# Substitutions in a minibinder against tRNA-specific adenosine deaminase

The binder covers a surface of Bacillota tRNA-specific adenosine deaminase formed by the enzyme's N-terminus, several strands and their neighbouring loops, where hydrophobic side chains lie among charged ones. All structures and outcomes here are computed predictions, with no binding measurements behind them.

Target sequence: MRKALELAKISYENKDIPIGCVIVKDCEIVGRGYNKKELYKDATAHAEMMALKEACNNLGTYHLEDCEMYVTLEPCAMCAGAIINFRLKKVYIGTENERFGCCGSKINLLDLGFNHSCEAEFGILKEECSNLISSFFKDLRK

Starting binder (94 residues): SIYENVKMNEEQQEQLRKLVKQMEKVEKNPTKENLKELKKISKQFLKSIKKTNKEIYKIIKKIIKQFLKAVKKGDKKQIKKLLKQVKRILIIII

Structure prediction before any mutation:
Amino acid sequence: MRKALELAKISYENKDIPIGCVIVKDCEIVGRGYNKKELYKDATAHAEMMALKEACNNLGTYHLEDCEMYVTLEPCAMCAGAIINFRLKKVYIGTENERFGCCGSKINLLDLGFNHSCEAEFGILKEECSNLISSFFKDLRK
Amino acid sequence: SIYENVKMNEEQQEQLRKLVKQMEKVEKNPTKENLKELKKISKQFLKSIKKTNKEIYKIIKKIIKQFLKAVKKGDKKQIKKLLKQVKRILIIII
């Protein structure tokens, strides 16, 4: 989770919501991403999508069944759907996204009876992940 | 948690990754060869953190001792529990 949090700070510097993500296989990082929504003017340029794309390129496959995701903020519907499509084993989440989270907050798309399910674990460096998000929105209101 | 403030250098993180991978290997297939390799990797990791991370050193040394005992007994629940405790540190720092 520490590395995902470091990536989130890059989004913060770029005036994007500070979300970071890593994909891990065999305890090694194979994909990295940070939120680039504002930087790219692309509503799909989420940290999770960037990390999954890099992981697939580095591994030469879209079958990520042996991979785990670490993300600082609970994935939205698009990214939760991507987690299922890439068949990720598990996702570690820093903090909940009450408004748009689809891994347990609004709905749990990871365990909805699709052809694949993914285990989610919340609360990894939760206070640091939550504070980074809160600090960003506080600065935005200034 | 005492784990949230843990800092390890790249070599120590690499050795912790190796330790977790070998513990998972022993959980799945507890051969004499896999146990011998676990003991080797554990000694290397513990040596690397003994002076810099004394509290984590004490905790992991105890967990490894209990893990080896649990493998001898075939206590699958205890094996899984002890593996999760070491993996928790890796999950935070990775």
């Amino acid at each position: 989770m520490r590395k995902a949090l470091e990536l989130a700070k890059i989004s913060y510097e770029n005036k994007d919501i500070p979300i970071g993500c890593v994909i891990v296989k065999d305890c090694e990082i194979v994909g990295r991403g940070y939120n680039k929504k504002e930087l790219y003017k692309d509503a799909t340029a989420h940290a999770e999508m960037m990390a999954l794309k890099e992981a697939c390129n580095n591994l030469g496959t879209y079958h990520l069944e042996d991979c785990e995701m670490y993300v600082t903020l609970e994935p939205c519907a698009m990214c939760a759907g991507a987690i299922i499509n890439f068949r990720l084993k598990k996702v570690y989440i820093g903090t909940e996204n009450e408004r748009f989270g689809c891994c347990g907050s609004k709905i749990n798309l990871l365990d909805l009876g699709f052809n694949h399910s993914c285990e989610a674990e919340f609360g990894i460096l939760k206070e640091e992940c939550s504070n980074l998000i809160s600090s960003f929105f506080k600065d935005l209101r200034k | 948690s005492i784990y949230e403030n843990v800092k390890m250098n790249e070599e120590q993180q690499e050795q912790l990754r190796k330790l977790v991978k070998q513990m998972e290997k022993v959980e799945k297939n507890p051969t004499k060869e896999n146990l011998k390799e676990l003991k080797k990797i554990s000694k290397q990791f513990l040596k690397s953190i003994k002076k810099t991370n004394k509290e984590i050193y004490k905790i992991i040394k105890k967990i490894i001792k209990q893990f080896l005992k649990a493998v001898k007994k075939g206590d699958k629940k205890q094996i899984k529990k002890l593996l999760k405790q070491v993996k928790r540190i890796l999950i935070i720092i990775i």

Initially, the binder's C-terminal I91, I92 and I94 make backbone hydrogen bonds with target M1, R2 and K3. Binder helix 1 lies against target D26 and C27, while K87 and R88 in helix 4 pair with target E68 and E121. Each mutant is built on, and compared with, the current lead, meaning the best design so far.

## I91V and I94L

Together, I91V and I94L push predicted binding upward. In helix 4, V91 keeps the backbone bond to target M1 and the contacts with Y70, Y92 and I124. Terminal L94 still meets target V24, I29 and Y70, although its backbone bond to R2 disappears. The hydrophobic side chains may fit better, but the contacts do not explain the gain. Both substitutions are carried forward.

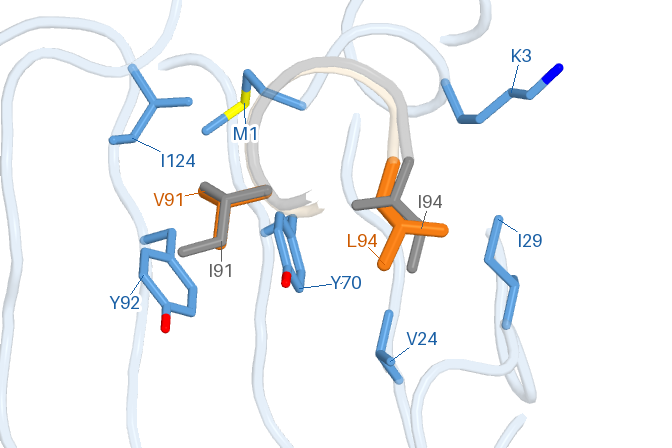
I91V and I94L near target M1, V24, I29, Y70, Y92 and I124, with old side chains gray, new ones orange and target residues blue. Throughout, dashed lines are the polar contacts of just the one model drawn; the text goes by what most predictions agree on, which may be fewer bonds.

## E14K and L94P

With E14K and L94P on the binder, predicted binding is far below the current lead's, and no reliable complex emerges. E14, in helix 1, has no steady target contact in the lead. Proline lacks an amide hydrogen and could disrupt the backbone bonding of L94 to target M1 and K3, though its effect is not isolated.

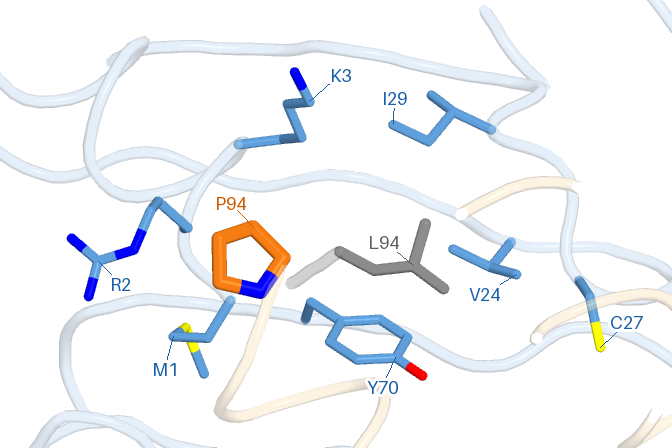
L94P, overlaid on the earlier design's pose, near target M1, K3, V24, I29 and Y70.

## E4K and I93V

In this binder, E4K with I93V sharply reduces predicted binding and leaves the docking uncertain. In the lead, loop residue E4 hydrogen-bonds to target R2 through the backbone and rests against L125, while I93 only grazes the target's N-terminus. Charge reversal near R2 could be unfavorable, but the two substitutions cannot be separated.

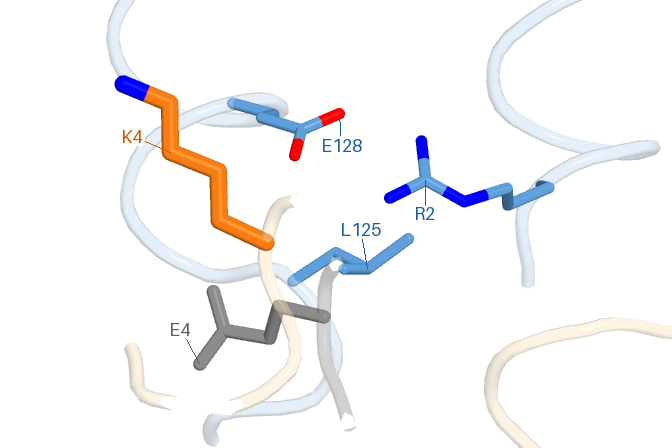
E4K near target R2, L125 and E128.

## E14D and I93R

The predicted effect of E14D with I93R is a large loss of binding, with no dependable pose. E14D shortens a side chain that lacks steady contact. I93R places a positive charge at the end of helix 4, near target R2 and K3, so repulsion is one possible cause.

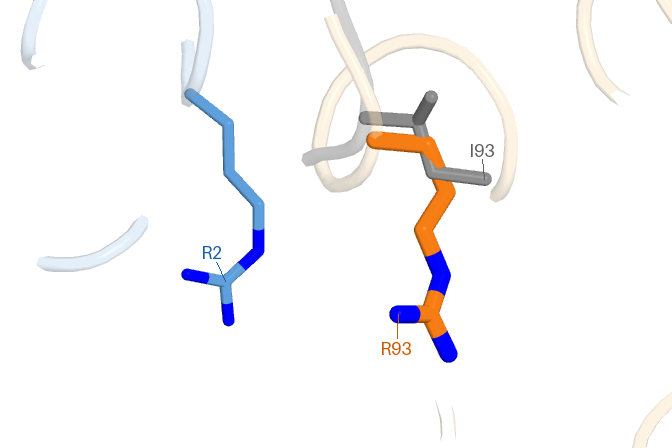
I93R near target R2.

## R17L

Against the current lead, R17L is predicted to bind more weakly. This helix 1 position touches target C27 as either residue. Binder L94 gains contact with C27, while V20 loses it. Arginine plausibly suits a site flanked by acidic D26 and E28 better than leucine does, and R17 stays.

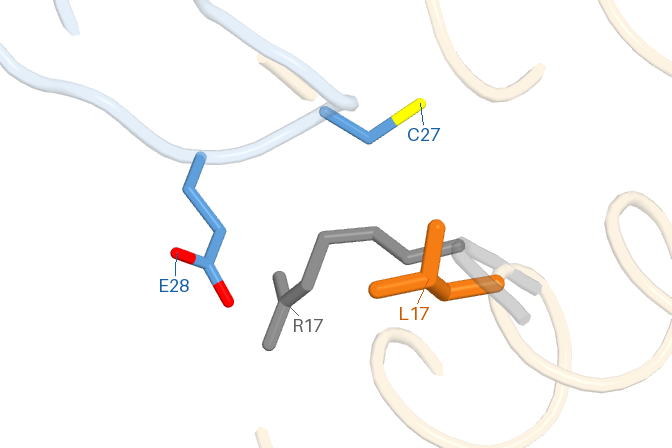
R17L near target C27 and E28.

## E4K and V91Q

Modelled engagement of the target by the E4K/V91Q mutant falls steeply, and the binder cannot be placed with confidence. Glutamine brings a polar amide to where V91 meets target Y70, Y92 and I124, probably a poor match for that hydrophobic patch. The charge reversal at position 4 may also contribute.

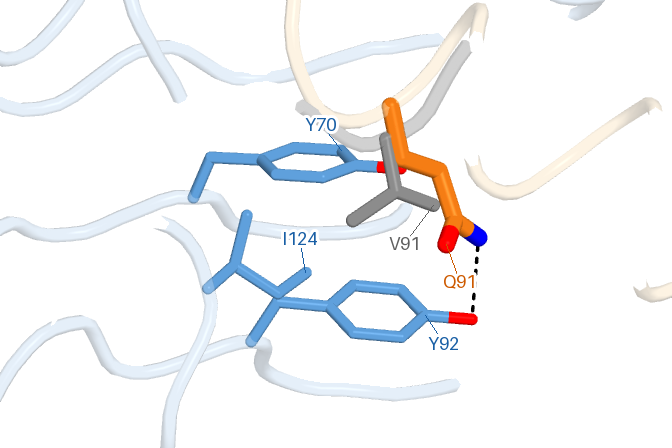
V91Q near target Y70, Y92 and I124.

## E4L and L94M

E4L and L94M push predicted binding far downward, leaving no trustworthy pose. E4L removes the acid near target R2, and L94M puts a more flexible side chain beside V24, I29 and Y70. Either could unsettle the binder's hold around the target's N-terminus.

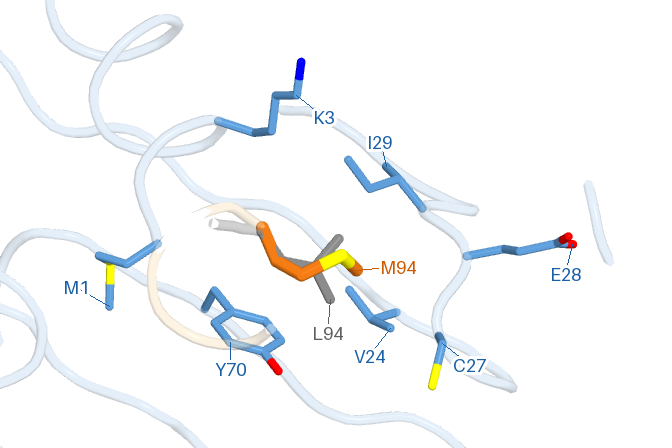
L94M near target M1, K3, V24, I29 and Y70.

## E14R, K21W, R88H and I92Y

With E14R, K21W, R88H and I92Y, predicted binding drops far below the current lead's, and the complex is unresolved. Bulky aromatics replace K21, beside target D26 and C27, and I92, beside L125. Histidine is unlikely to sustain the R88 salt bridge to target E121, and position 14 reverses charge. No single cause can be assigned.

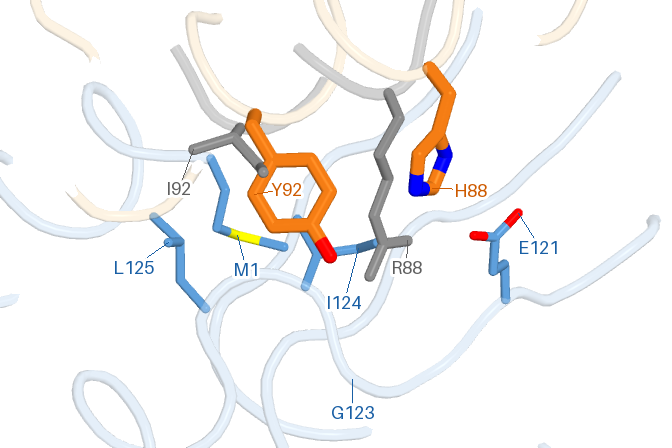
I92Y and R88H near target M1, E121, I124 and L125.

## K21R

In this binder, K21R boosts predicted binding. In helix 1, lysine simply lies against target D26 and C27. Arginine keeps the C27 contact, hydrogen-bonds to the D26 backbone and forms a salt bridge with E28. Its broad guanidinium group probably suits this acidic turn by reaching several acceptors at once. This mutant becomes the current lead.

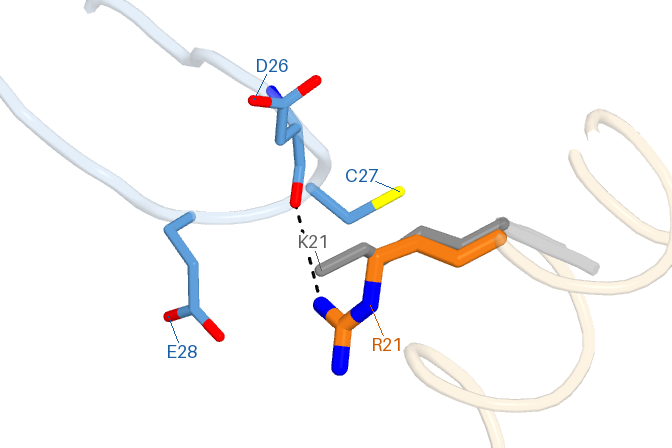
K21R near target D26, C27 and E28.

## K18N

K18N does essentially nothing to predicted binding. Neither lysine nor asparagine at this helix 1 position contacts the target steadily. Binder R21 gains a salt bridge with target D26 without evident benefit, and the substitution is not kept.

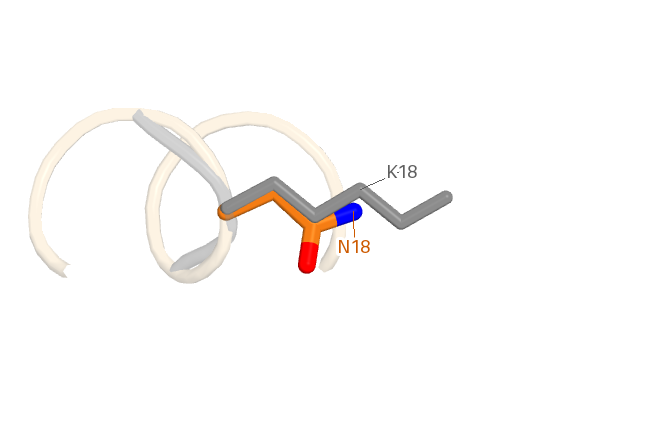
K18N, with no target residue close enough to be drawn.

## E4K and V6L

Relative to the current lead, E4K with V6L is predicted to be weaker. K4 keeps the backbone bond to target R2 and trades the L125 contact for a salt bridge with E127. L6, in the same loop, just brushes R2, and binder K87 approaches the like-charged target K89. The pose survives, so E4K does not always disrupt docking.

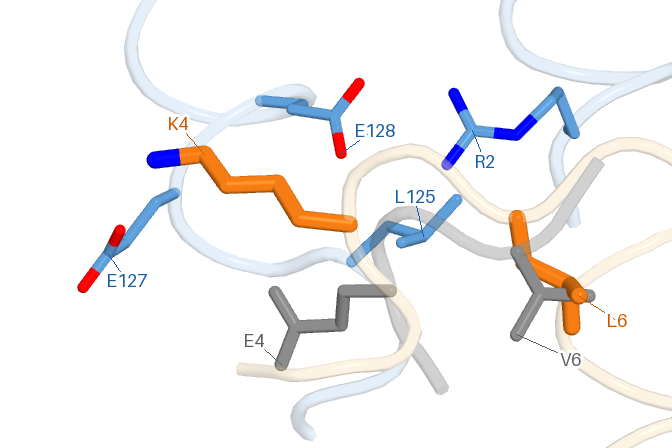
E4K and V6L near target R2, L125, E127 and E128.

## E14D, K87M, L90Y and I92T

Predicted engagement by the E14D/K87M/L90Y/I92T mutant drops drastically, with no credible docking. Methionine cannot preserve the K87 salt bridge to target E68, tyrosine adds bulk beside C27, and threonine adds polarity beside L125. Position 14, now near target E28, stays acidic. Several of these changes could contribute.

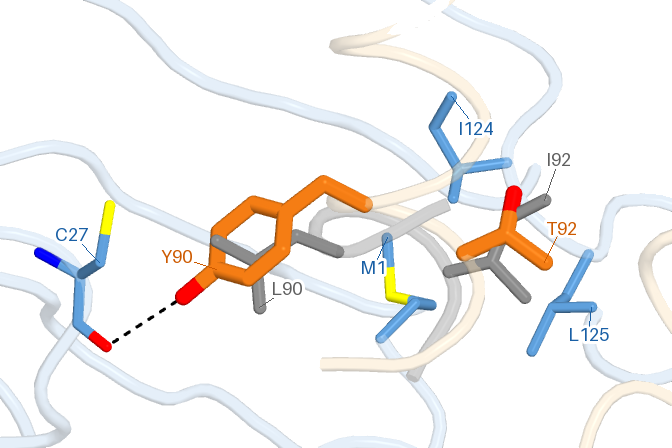
I92T and L90Y near target M1, C27, I124 and L125.

## Y3E and I92V

Y3E and I92V leave predicted binding about where it was. Loop position 3 has no steady contact as either residue. V92 preserves the backbone bonds to target M1 and R2 and the contact with L125, suggesting that a smaller hydrophobic residue suffices. Binder R17 gains contact with target E28, but the lead is unchanged.

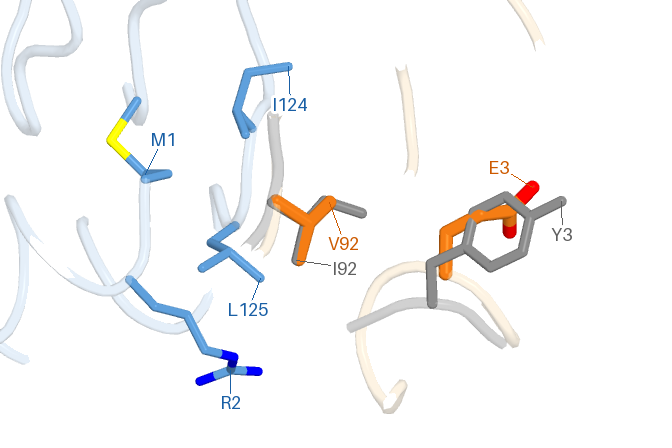
I92V and Y3E, with target M1, R2, I124 and L125.

## K7H, L83F, I92V and I93V

With K7H, L83F, I92V and I93V, predicted binding rises above the current lead's. Loop residue H7 gains contact with target R2, whereas F83 in helix 4 has no steady target contact. V92 keeps its links to R2 and L125, and V93 grazes R2.

Elsewhere, binder V6 gains a backbone bond to target R2, R17 bonds to the C27 backbone instead of pairing with E28, and R88 reaches I124. Positions 92 and 94 lose their backbone bonds to M1. Closer contact around R2 may help, but no substitution can take sole credit. All four are carried forward.

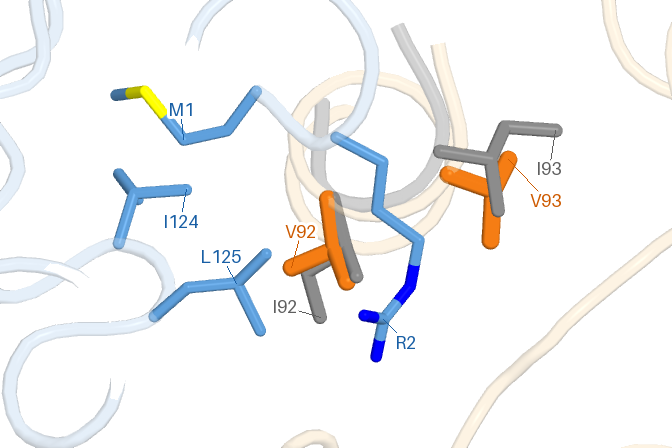
I92V and I93V near target M1, R2, I124 and L125.

## V6L

In this binder, V6L reduces predicted binding. Leucine keeps the backbone bond to target R2, but binder E4 loses its own. Binder K87 nears target K89, and R17 regains its salt bridge with E28. The larger side chain may shift the loop, which could also account for the earlier E4K/V6L loss. V6 stays.

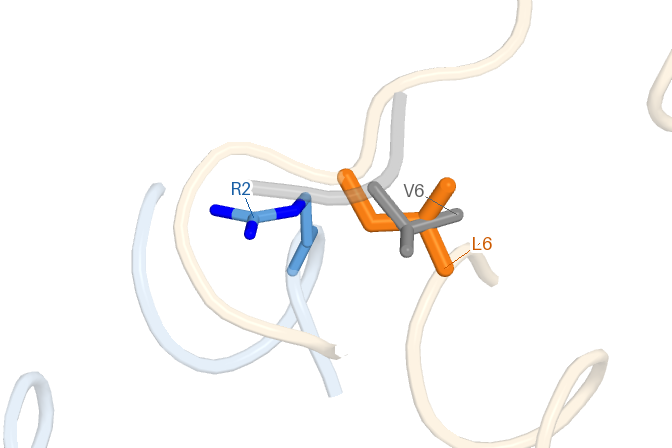
V6L near target R2.

## Q13E and I79T

The predicted effect of Q13E with I79T is improved binding. In helix 1, E13 forms a salt bridge with target K3, where glutamine has no steady contact. Position 79 in helix 4 stays out of steady contact.

Binder R17 swaps its bond to the C27 backbone for the E28 salt bridge, and K87 nears target K89. L94 recovers its backbone bond to M1 but leaves V24 and I29. The charge pairing with K3 is a plausible, though unisolated, source of the gain. Both substitutions are kept.

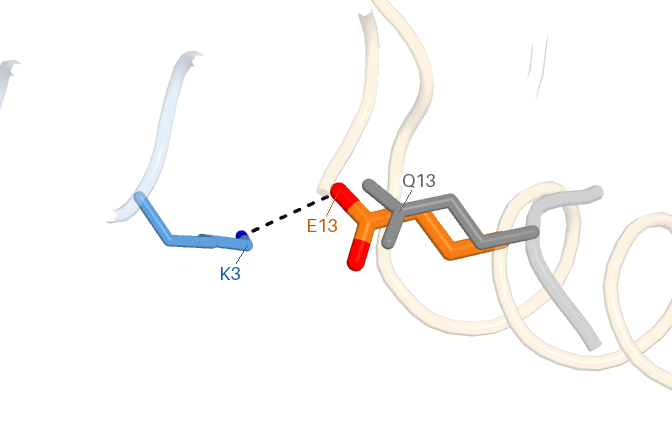
Q13E near target K3.

## What the predictions favor

The best design overall carries K7H, Q13E, K21R, I79T, L83F, I91V, I92V, I93V and I94L. It has a confidently modelled interface and is predicted to bind far better than the starting binder.

Final binder: SIYENVHMNEEQEEQLRKLVRQMEKVEKNPTKENLKELKKISKQFLKSIKKTNKEIYKIIKKIIKQFLKAVKKGDKKQTKKLFKQVKRILVVVL

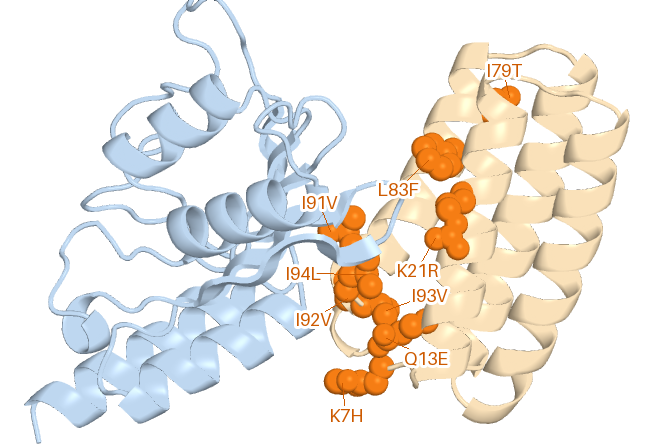
The final complex, with the target pale blue, the binder pale orange and side chains that differ from the start as orange spheres.

The predictions favor a binder that grips the target's N-terminus through backbone bonds from positions 4, 6, 91, 92 and 94. Compact hydrophobic side chains suit the C-terminal contacts: V91 against target Y70, Y92 and I124, V92 against L125, and L94 against Y70. Binder V20 and L90 cover target C27.

Around these contacts, complementary charges are favored. Arginines at binder positions 17 and 21 face the target's D26–E28 turn, each supported by a single-substitution comparison. Binder E13 pairs with target K3, and K87 and R88 pair with E68 and E121.

The predictions argue most directly against leucine at binder positions 6 and 17. Polar, charged or bulky aromatic residues at 90–93, proline or methionine at 94, and replacements of E4, E14, K87 or R88 also warrant caution, although these appear only in combined mutants and their individual effects remain uncertain.